A helical minibinder for the E. coli glucitol operon activator protein

The starting design is an 80-residue minibinder whose two helices lie against the glucitol operon activator protein of Escherichia coli.

Starting design: HLSEAERPYLTRLAEGLITIIIEFKARIAELKAEIAELEKQSDSDMRIQKAVSDSFEVTWLTRVIGEAEMIVAAITRFLN

Target: MVSALITVAVIAWCAQLALGGWQISRFNRAFDTLCQQGRVGVGRSSGRFKPRVVVAIALDDQQRIVDTLFMKGLTVFARPQKIPAITGMHAGDLQPDVIFPHDPLSQNALSLALKLKRG

Modelled complex:
């Protein structure tokens, strides 16, 4: 009885480990793809009791957004997403409060991504 | 009260989990050292990507280690 309960807990732990590793692998692949498309700016934002937000943007030589990466939360079920509303826009024309109304963490992450682009 | 068959099984499980915890803690130390080194150098897109990815892995490993330690503590309680 006890060994069965412990075995189930270990199996659940292994499943969580695998899902987390897969999520990190998906993020790394999405980010590598983004870096291949242009110069990449990355912003990260977190609150004390709020989910963390990562925004990455790929820019061409004309400072236009060619691709994006958005991920909110760091749970095993968080998935990399795109921000199609800003794809094709000029980086100077972006207004984070218009793009993410009522979401200050995402606003801050996007603002940081616009400032921290290198390449 | 554990049966005679359960005691060696639970001991082997706890030993395996402890080994994995040690390996993950070593991995965390490597990642933190790499993050600190990348933050000292001139910026590039690849260095920023590496630092962000390493930070995600540290967060994930810290949580996984905590959960594994809880399982080890439960096993240890039953073995004693």
């Amino acid at each position: 009885m006890v060994s069965a309960l412990i075995t189930v807990a270990v199996i659940a732990w292994c499943a969580q480990l695998a899902l987390g590793g897969w999520q990190i692998s998906r993020f790394n692949r999405a980010f590598d793809t983004l870096c291949q498309q242009g110069r990449v700016g990355v912003g990260r934002s977190s609150g004390r009791f709020k989910p963390r937000v990562v925004v990455a943007i790929a820019l061409d030589d004309q400072q236009r957004i060619v691709d994006t990466l958005f991920m909110k939360g760091l749970t095993v079920f968080a998935r990399p997403q795109k921000i199609p509303a800003i794809t094709g826009m000029h980086a100077g024309d972006l207004q984070p409060d218009v793009i993410f109304p009522h979401d200050p963490l995402s606003q801050n992450a996007l603002s940081l991504a616009l400032k921290l682009k290198r390449g | 009260h554990l049966s005679e068959a359960e005691r060696p099984y639970l001991t082997r499980l706890a030993e395996g989990l402890i080994t994995i915890i040690i390996e993950f803690k070593a991995r965390i130390a490597e990642l933190k050292a790499e993050i600190a080194e990348l933050e000292k150098q001139s910026d590039s897109d690849m260095r920023i990507q590496k630092a962000v990815s390493d930070s995600f892995e540290v967060t994930w490993l810290t949580r996984v280690i905590g959960e594994a330690e809880m399982i080890v503590a439960a096993i240890t309680r039953f073995l004693n």

Binder helix 1 runs along the target's N-terminal helix, meeting target S3, I6, W13 and L17. Helix 2 shares that surface and extends across target I24, F27 and F31 to the strand bearing target V40, V42 and R44. All structures here are computer predictions, and each effect is calculated from the modelled interface rather than measured.

Each mutant is made from the running best and compared with it, and only mutations predicted to help are carried forward. Residues belong to the binder unless marked as the target's.

Q: I75, on helix 2, rests against target I6. What does I75L do?

A: Predicted affinity is about the same. Leucine also meets target I6, suggesting that either hydrophobic shape fits.

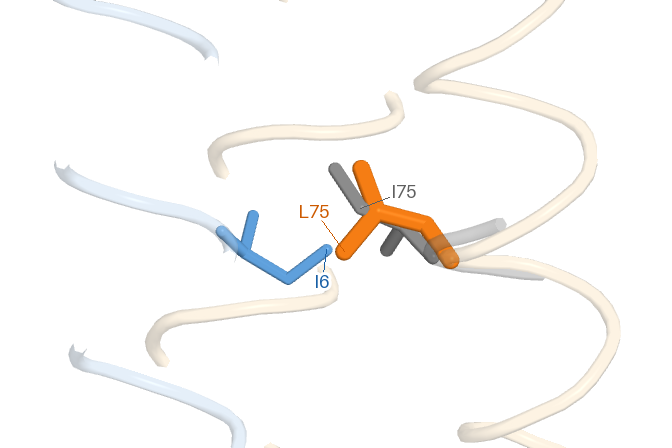
I75L beside target I6, with the old side chain gray, the new one orange and the target blue. Only one of the repeated predictions is pictured each time, with dashes for its possible hydrogen bonds; some don't hold up in repeat predictions, and the text doesn't count them.

Q: F56, on helix 2, sits among target F27, M71 and L74. How does F56M fare?

A: It is expected to help slightly and becomes the running best. Methionine keeps those partners and adds target I24, perhaps because a flexible chain follows this hydrophobic patch better than a rigid ring.

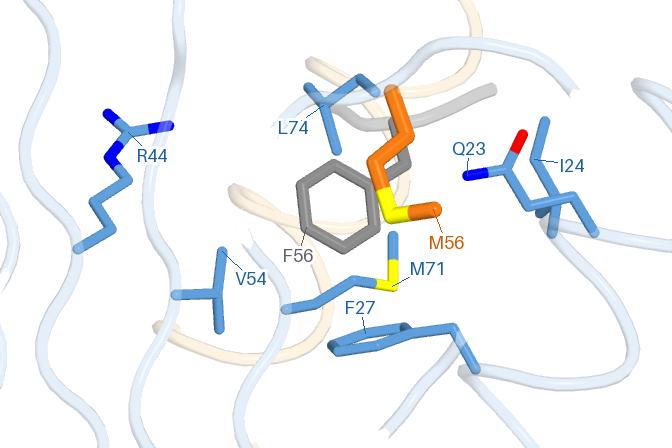
F56M among target I24, F27, M71 and L74.

Q: D43, in the loop between the helices, has no steady target contact. What follows from D43N?

A: Little change in affinity is predicted, so D43 stays. Asparagine hydrogen-bonds to target K117, but such a bond may gain little over bonding to water.

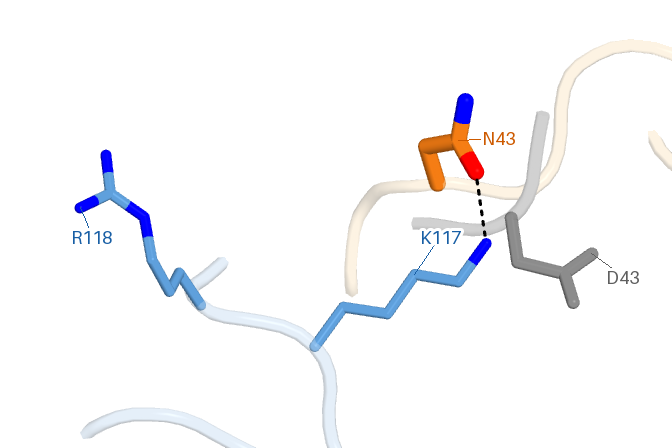
D43N near target K117 and R118.

Q: L17 on helix 1 touches target W13, while I71 on helix 2 touches target A9, V10 and W13. What about L17W/I71Y?

A: The pair is predicted to be harmless, without benefit. W17 covers target V10 and W13, while Y71 keeps only target A9, so gains and losses may cancel.

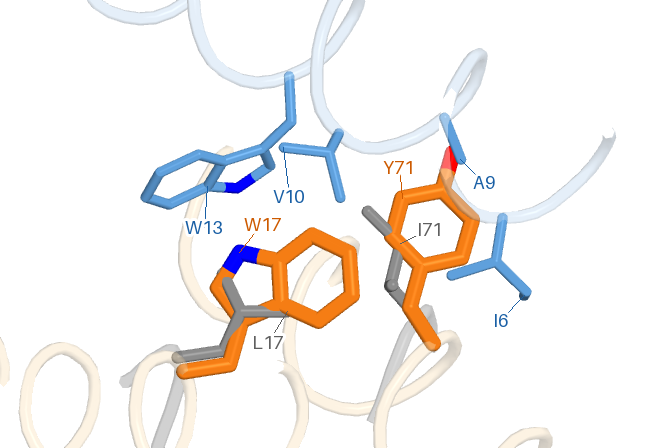
L17W/I71Y with target A9, V10 and W13.

Q: S53, on helix 2, only grazes target I24 and N28. Does S53T matter?

A: Predicted affinity hardly moves. Threonine settles against target N28 and Q49 gains contacts, but V52 and M56 lose some, possibly an even trade.

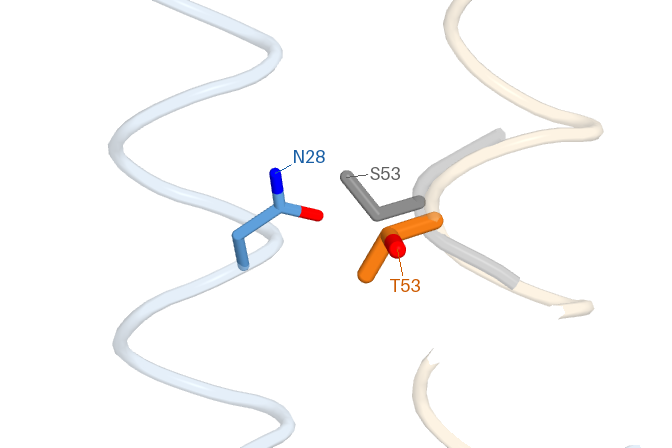
S53T beside target N28, with the old binder laid onto the new pose.

Q: D45, near the start of helix 2, lies against target V40. What is the effect of D45P?

A: Predicted affinity rises, and P45 joins M56 in the running best. Proline contacts target V42. It is well tolerated in a helix's first turn, and its nonpolar ring probably suits these valines better than a charge does.

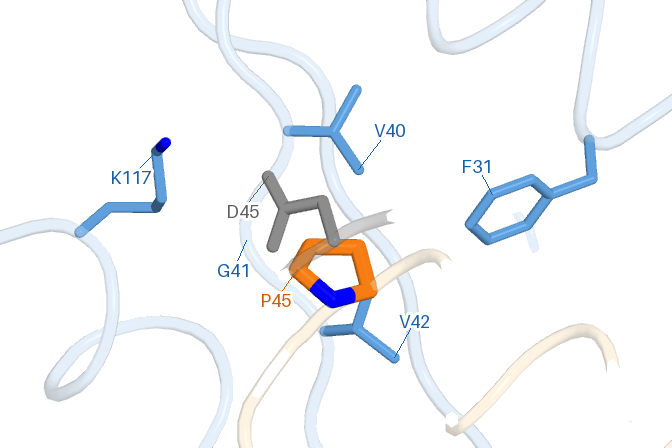
D45P with target F31, V40 and V42.

Q: On helix 2, E67 brushes target W13 and Q16, and A74 is just within reach of target I6. How does E67S/A74M compare?

A: It is expected neither to help nor to hurt. S67 hydrogen-bonds to target Q16 and M74 leans on target I6, while L10 loses target S3. The new contacts apparently add little overall.

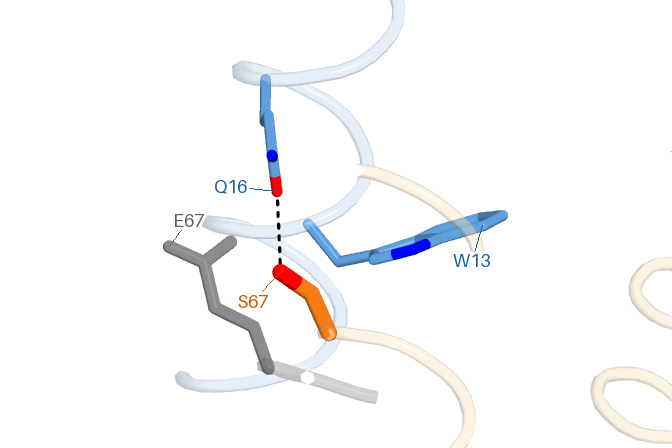
E67S beside target W13 and Q16.

Q: Also on helix 2, S55 skims target L74, while V64 touches target W13 and L17 and makes a backbone hydrogen bond to that tryptophan. What does S55E/V64L do?

A: It is expected to enhance affinity, and both mutations are carried forward. E55 forms salt bridges with target R44 and R52, and L64 adds target Q16 to valine's contacts. Charge pairing and fuller packing are both plausible causes, but this mutant cannot separate them.

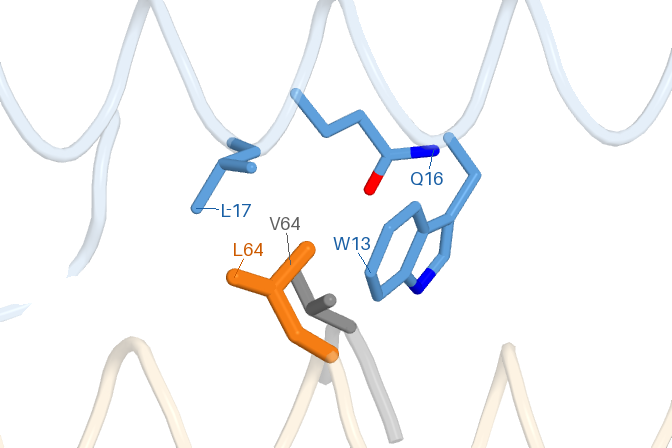
V64L with target W13, Q16 and L17.

Q: V52, on helix 2, nestles against target F27 and V54. What comes of V52I?

A: Predicted affinity holds level. The larger side chain also reaches target R44, but L17 and P45 lose contacts and R47 nears that same arginine, where repulsion may offset any gain.

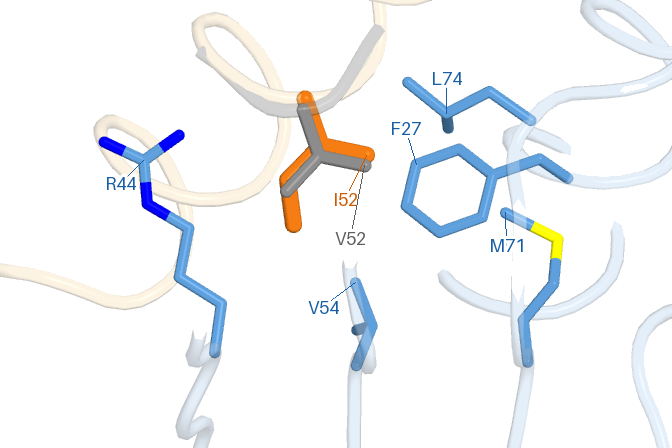
V52I among target F27, R44 and V54.

Q: I75 still touches target I6. How does I75L behave in the current running best?

A: Again it is predicted to be harmless but no improvement. Leucine retains target I6, supporting the idea that the two isomers are interchangeable here.

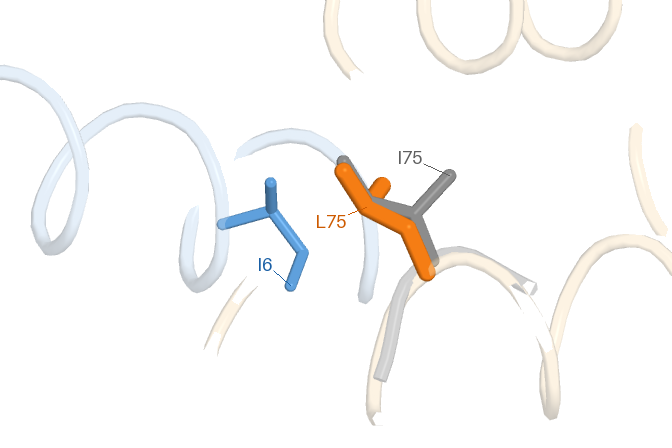
I75L beside target I6.

Q: S53 now hydrogen-bonds to target N28. What does S53T do in this setting?

A: No real shift in affinity is expected. Threonine exchanges that bond for contact with target I24 and F27, and E55 loses its bridge to target R44. Added packing may balance the polar losses.

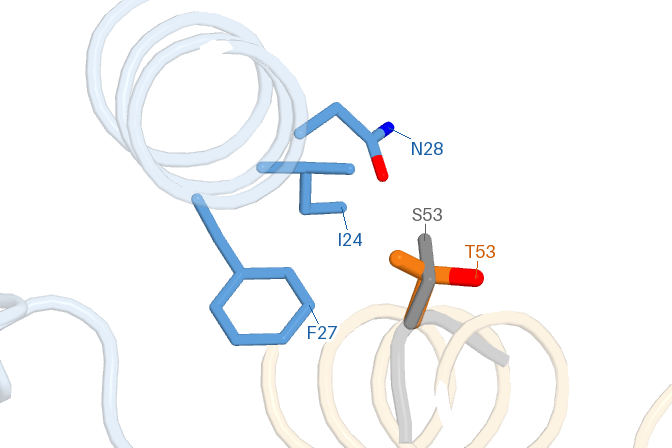
S53T with target I24, F27 and N28.

Q: W60, midway along helix 2, covers target L17, G20, G21 and I24 and hydrogen-bonds to the backbone of target Q16 and L17. How does W60T fare?

A: Predicted affinity rises slightly, and T60 enters the running best. Threonine touches only target V76, and S53 loses its bond to target N28. The contacts do not explain the gain, though a smaller residue might relieve crowding.

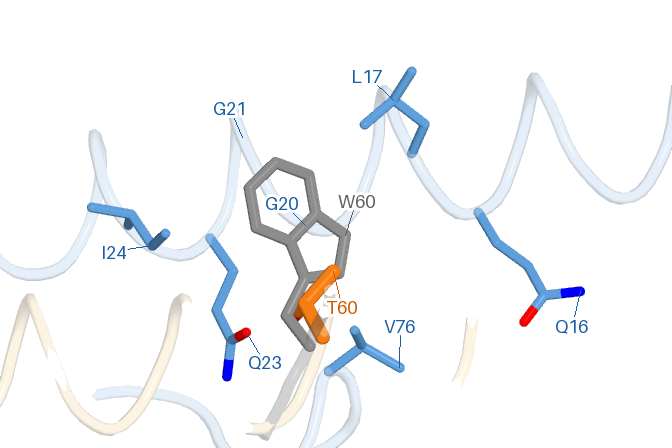
W60T with target L17, G20, I24 and V76.

Q: E55 pairs with target R44 and R52 and touches target L74, while T59, a turn away, touches target T75. What about E55Q/T59D?

A: The mutant is predicted to be neutral. Q55 loses the salt bridges but stays against target R52, which now pairs with D59. The relocated charge may compensate.

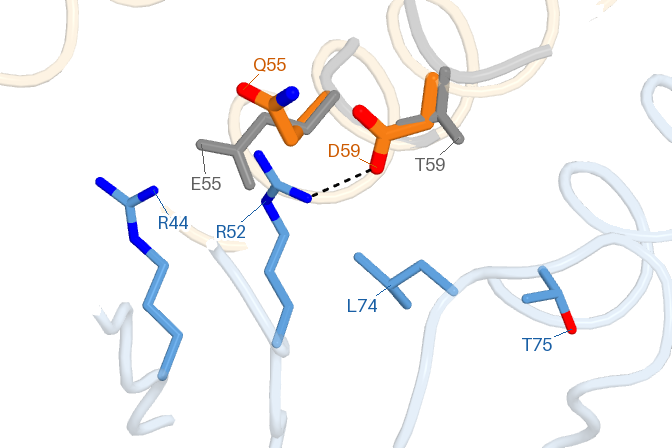
E55Q/T59D with target R44, R52, L74 and T75.

Q: I20 on helix 1 meets target W13, and F78, near the end of helix 2, meets target V2. What is the effect of I20A/F78A?

A: Predicted affinity is essentially unchanged. A20 still reaches target W13, A78 makes only glancing contact, and L2, E6 and Y9 lose contacts with target V2 or S3. The target's N-terminal tip seems to contribute little.

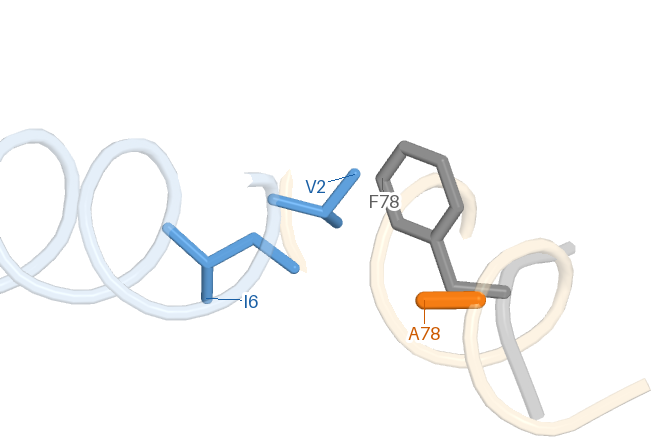
F78A near target V2 and I6.

Q: With F78 against target V2, how does F78I compare?

A: It is expected to make little difference. Isoleucine touches target V2 and I6, so an aromatic ring appears unnecessary.

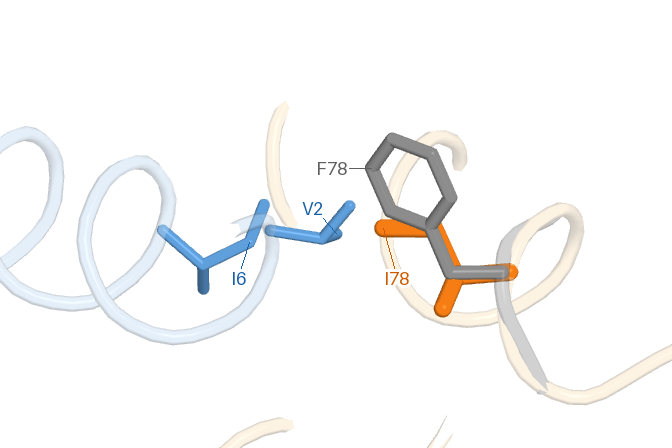
F78I near target V2 and I6.

Q: I48, on helix 2, lies on target V42 and R44, and E55 bridges target R44 and R52. What does I48E/E55Q do?

A: Predicted affinity stays about where it was. E48 keeps target V42 and pairs with target R44, while Q55 retains only target L74. Once more, a nearby acid may stand in for E55.

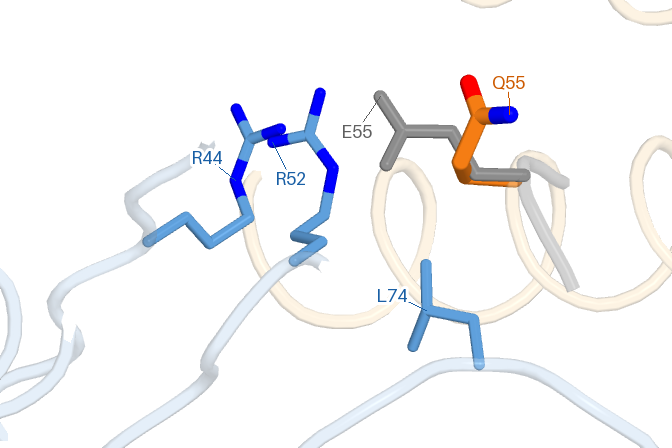
E55Q with target R44, R52 and L74.

Q: F78D puts a charge where the ring meets target V2. What follows?

A: It is predicted to be harmless and is not kept. Aspartate still touches target V2. With small, branched and charged replacements all tolerated, this position is probably peripheral.

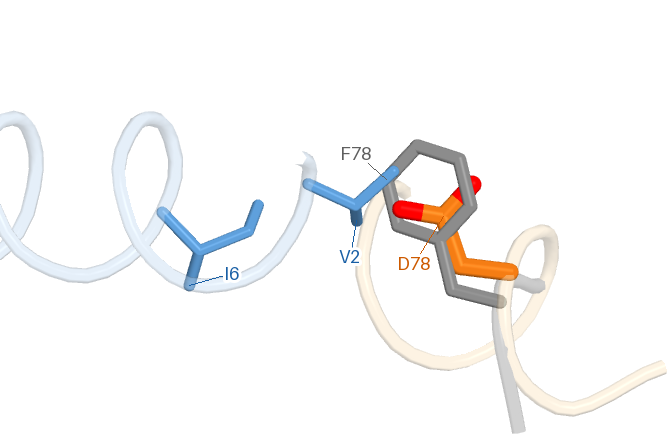
F78D near target V2 and I6.

Q: P45 now rests on target F31 and V40. How does P45E fare?

A: It is expected to reduce affinity, so proline stays. Glutamate keeps those neighbors and adds target C35, but E55 loses its bridge to target R44 and I71 loses target V10. Both acids tried here trail proline, suggesting that this nonpolar patch disfavors negative charge or that proline better sets the helix start.

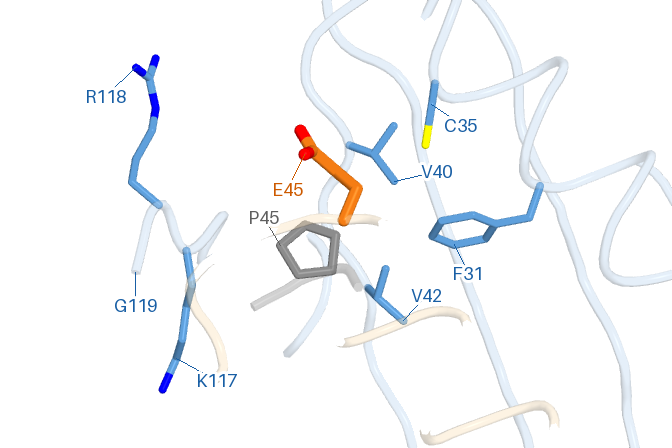
P45E with target F31, C35 and V40.

The overall best carries D45P/S55E/F56M/W60T/V64L. Its predicted affinity is far above the starting design's, with moderate confidence in the modelled interface.

Final design: HLSEAERPYLTRLAEGLITIIIEFKARIAELKAEIAELEKQSDSPMRIQKAVSDEMEVTTLTRLIGEAEMIVAAITRFLN

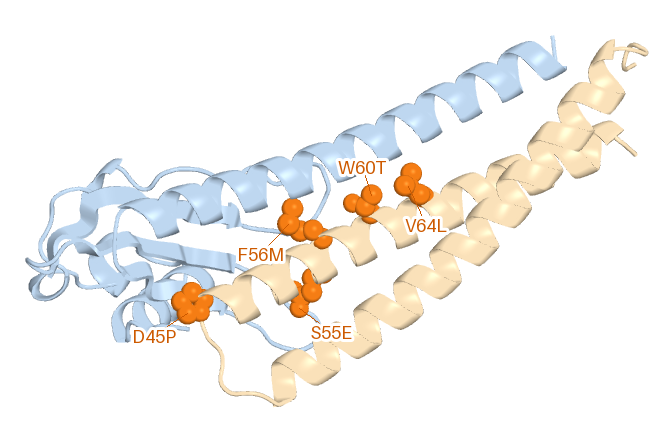
The final complex, with the target pale blue, the binder pale orange and the mutated side chains as orange spheres.

The predictions favor an interface carried mainly by helix 2, with proline at 45 against target F31 and V40, valine or isoleucine at 52, and flexible methionine at 56 in the hydrophobic patch around target F27. Threonine is slightly preferred to bulky tryptophan at 60. Glutamate at 55 and leucine at 64 are favored as a pair, the first facing target R44 and R52 and the second joining F24, A68 and I71 around target W13. An acid at 48 or 59 appears able to replace the one at 55.

The main thing to avoid, by these predictions, is an acid at 45. Position 75 accepts isoleucine or leucine, 53 accepts serine or threonine, and 78 tolerates varied chemistry, so none offers an evident gain. An added contact alone is a poor reason to expect higher affinity.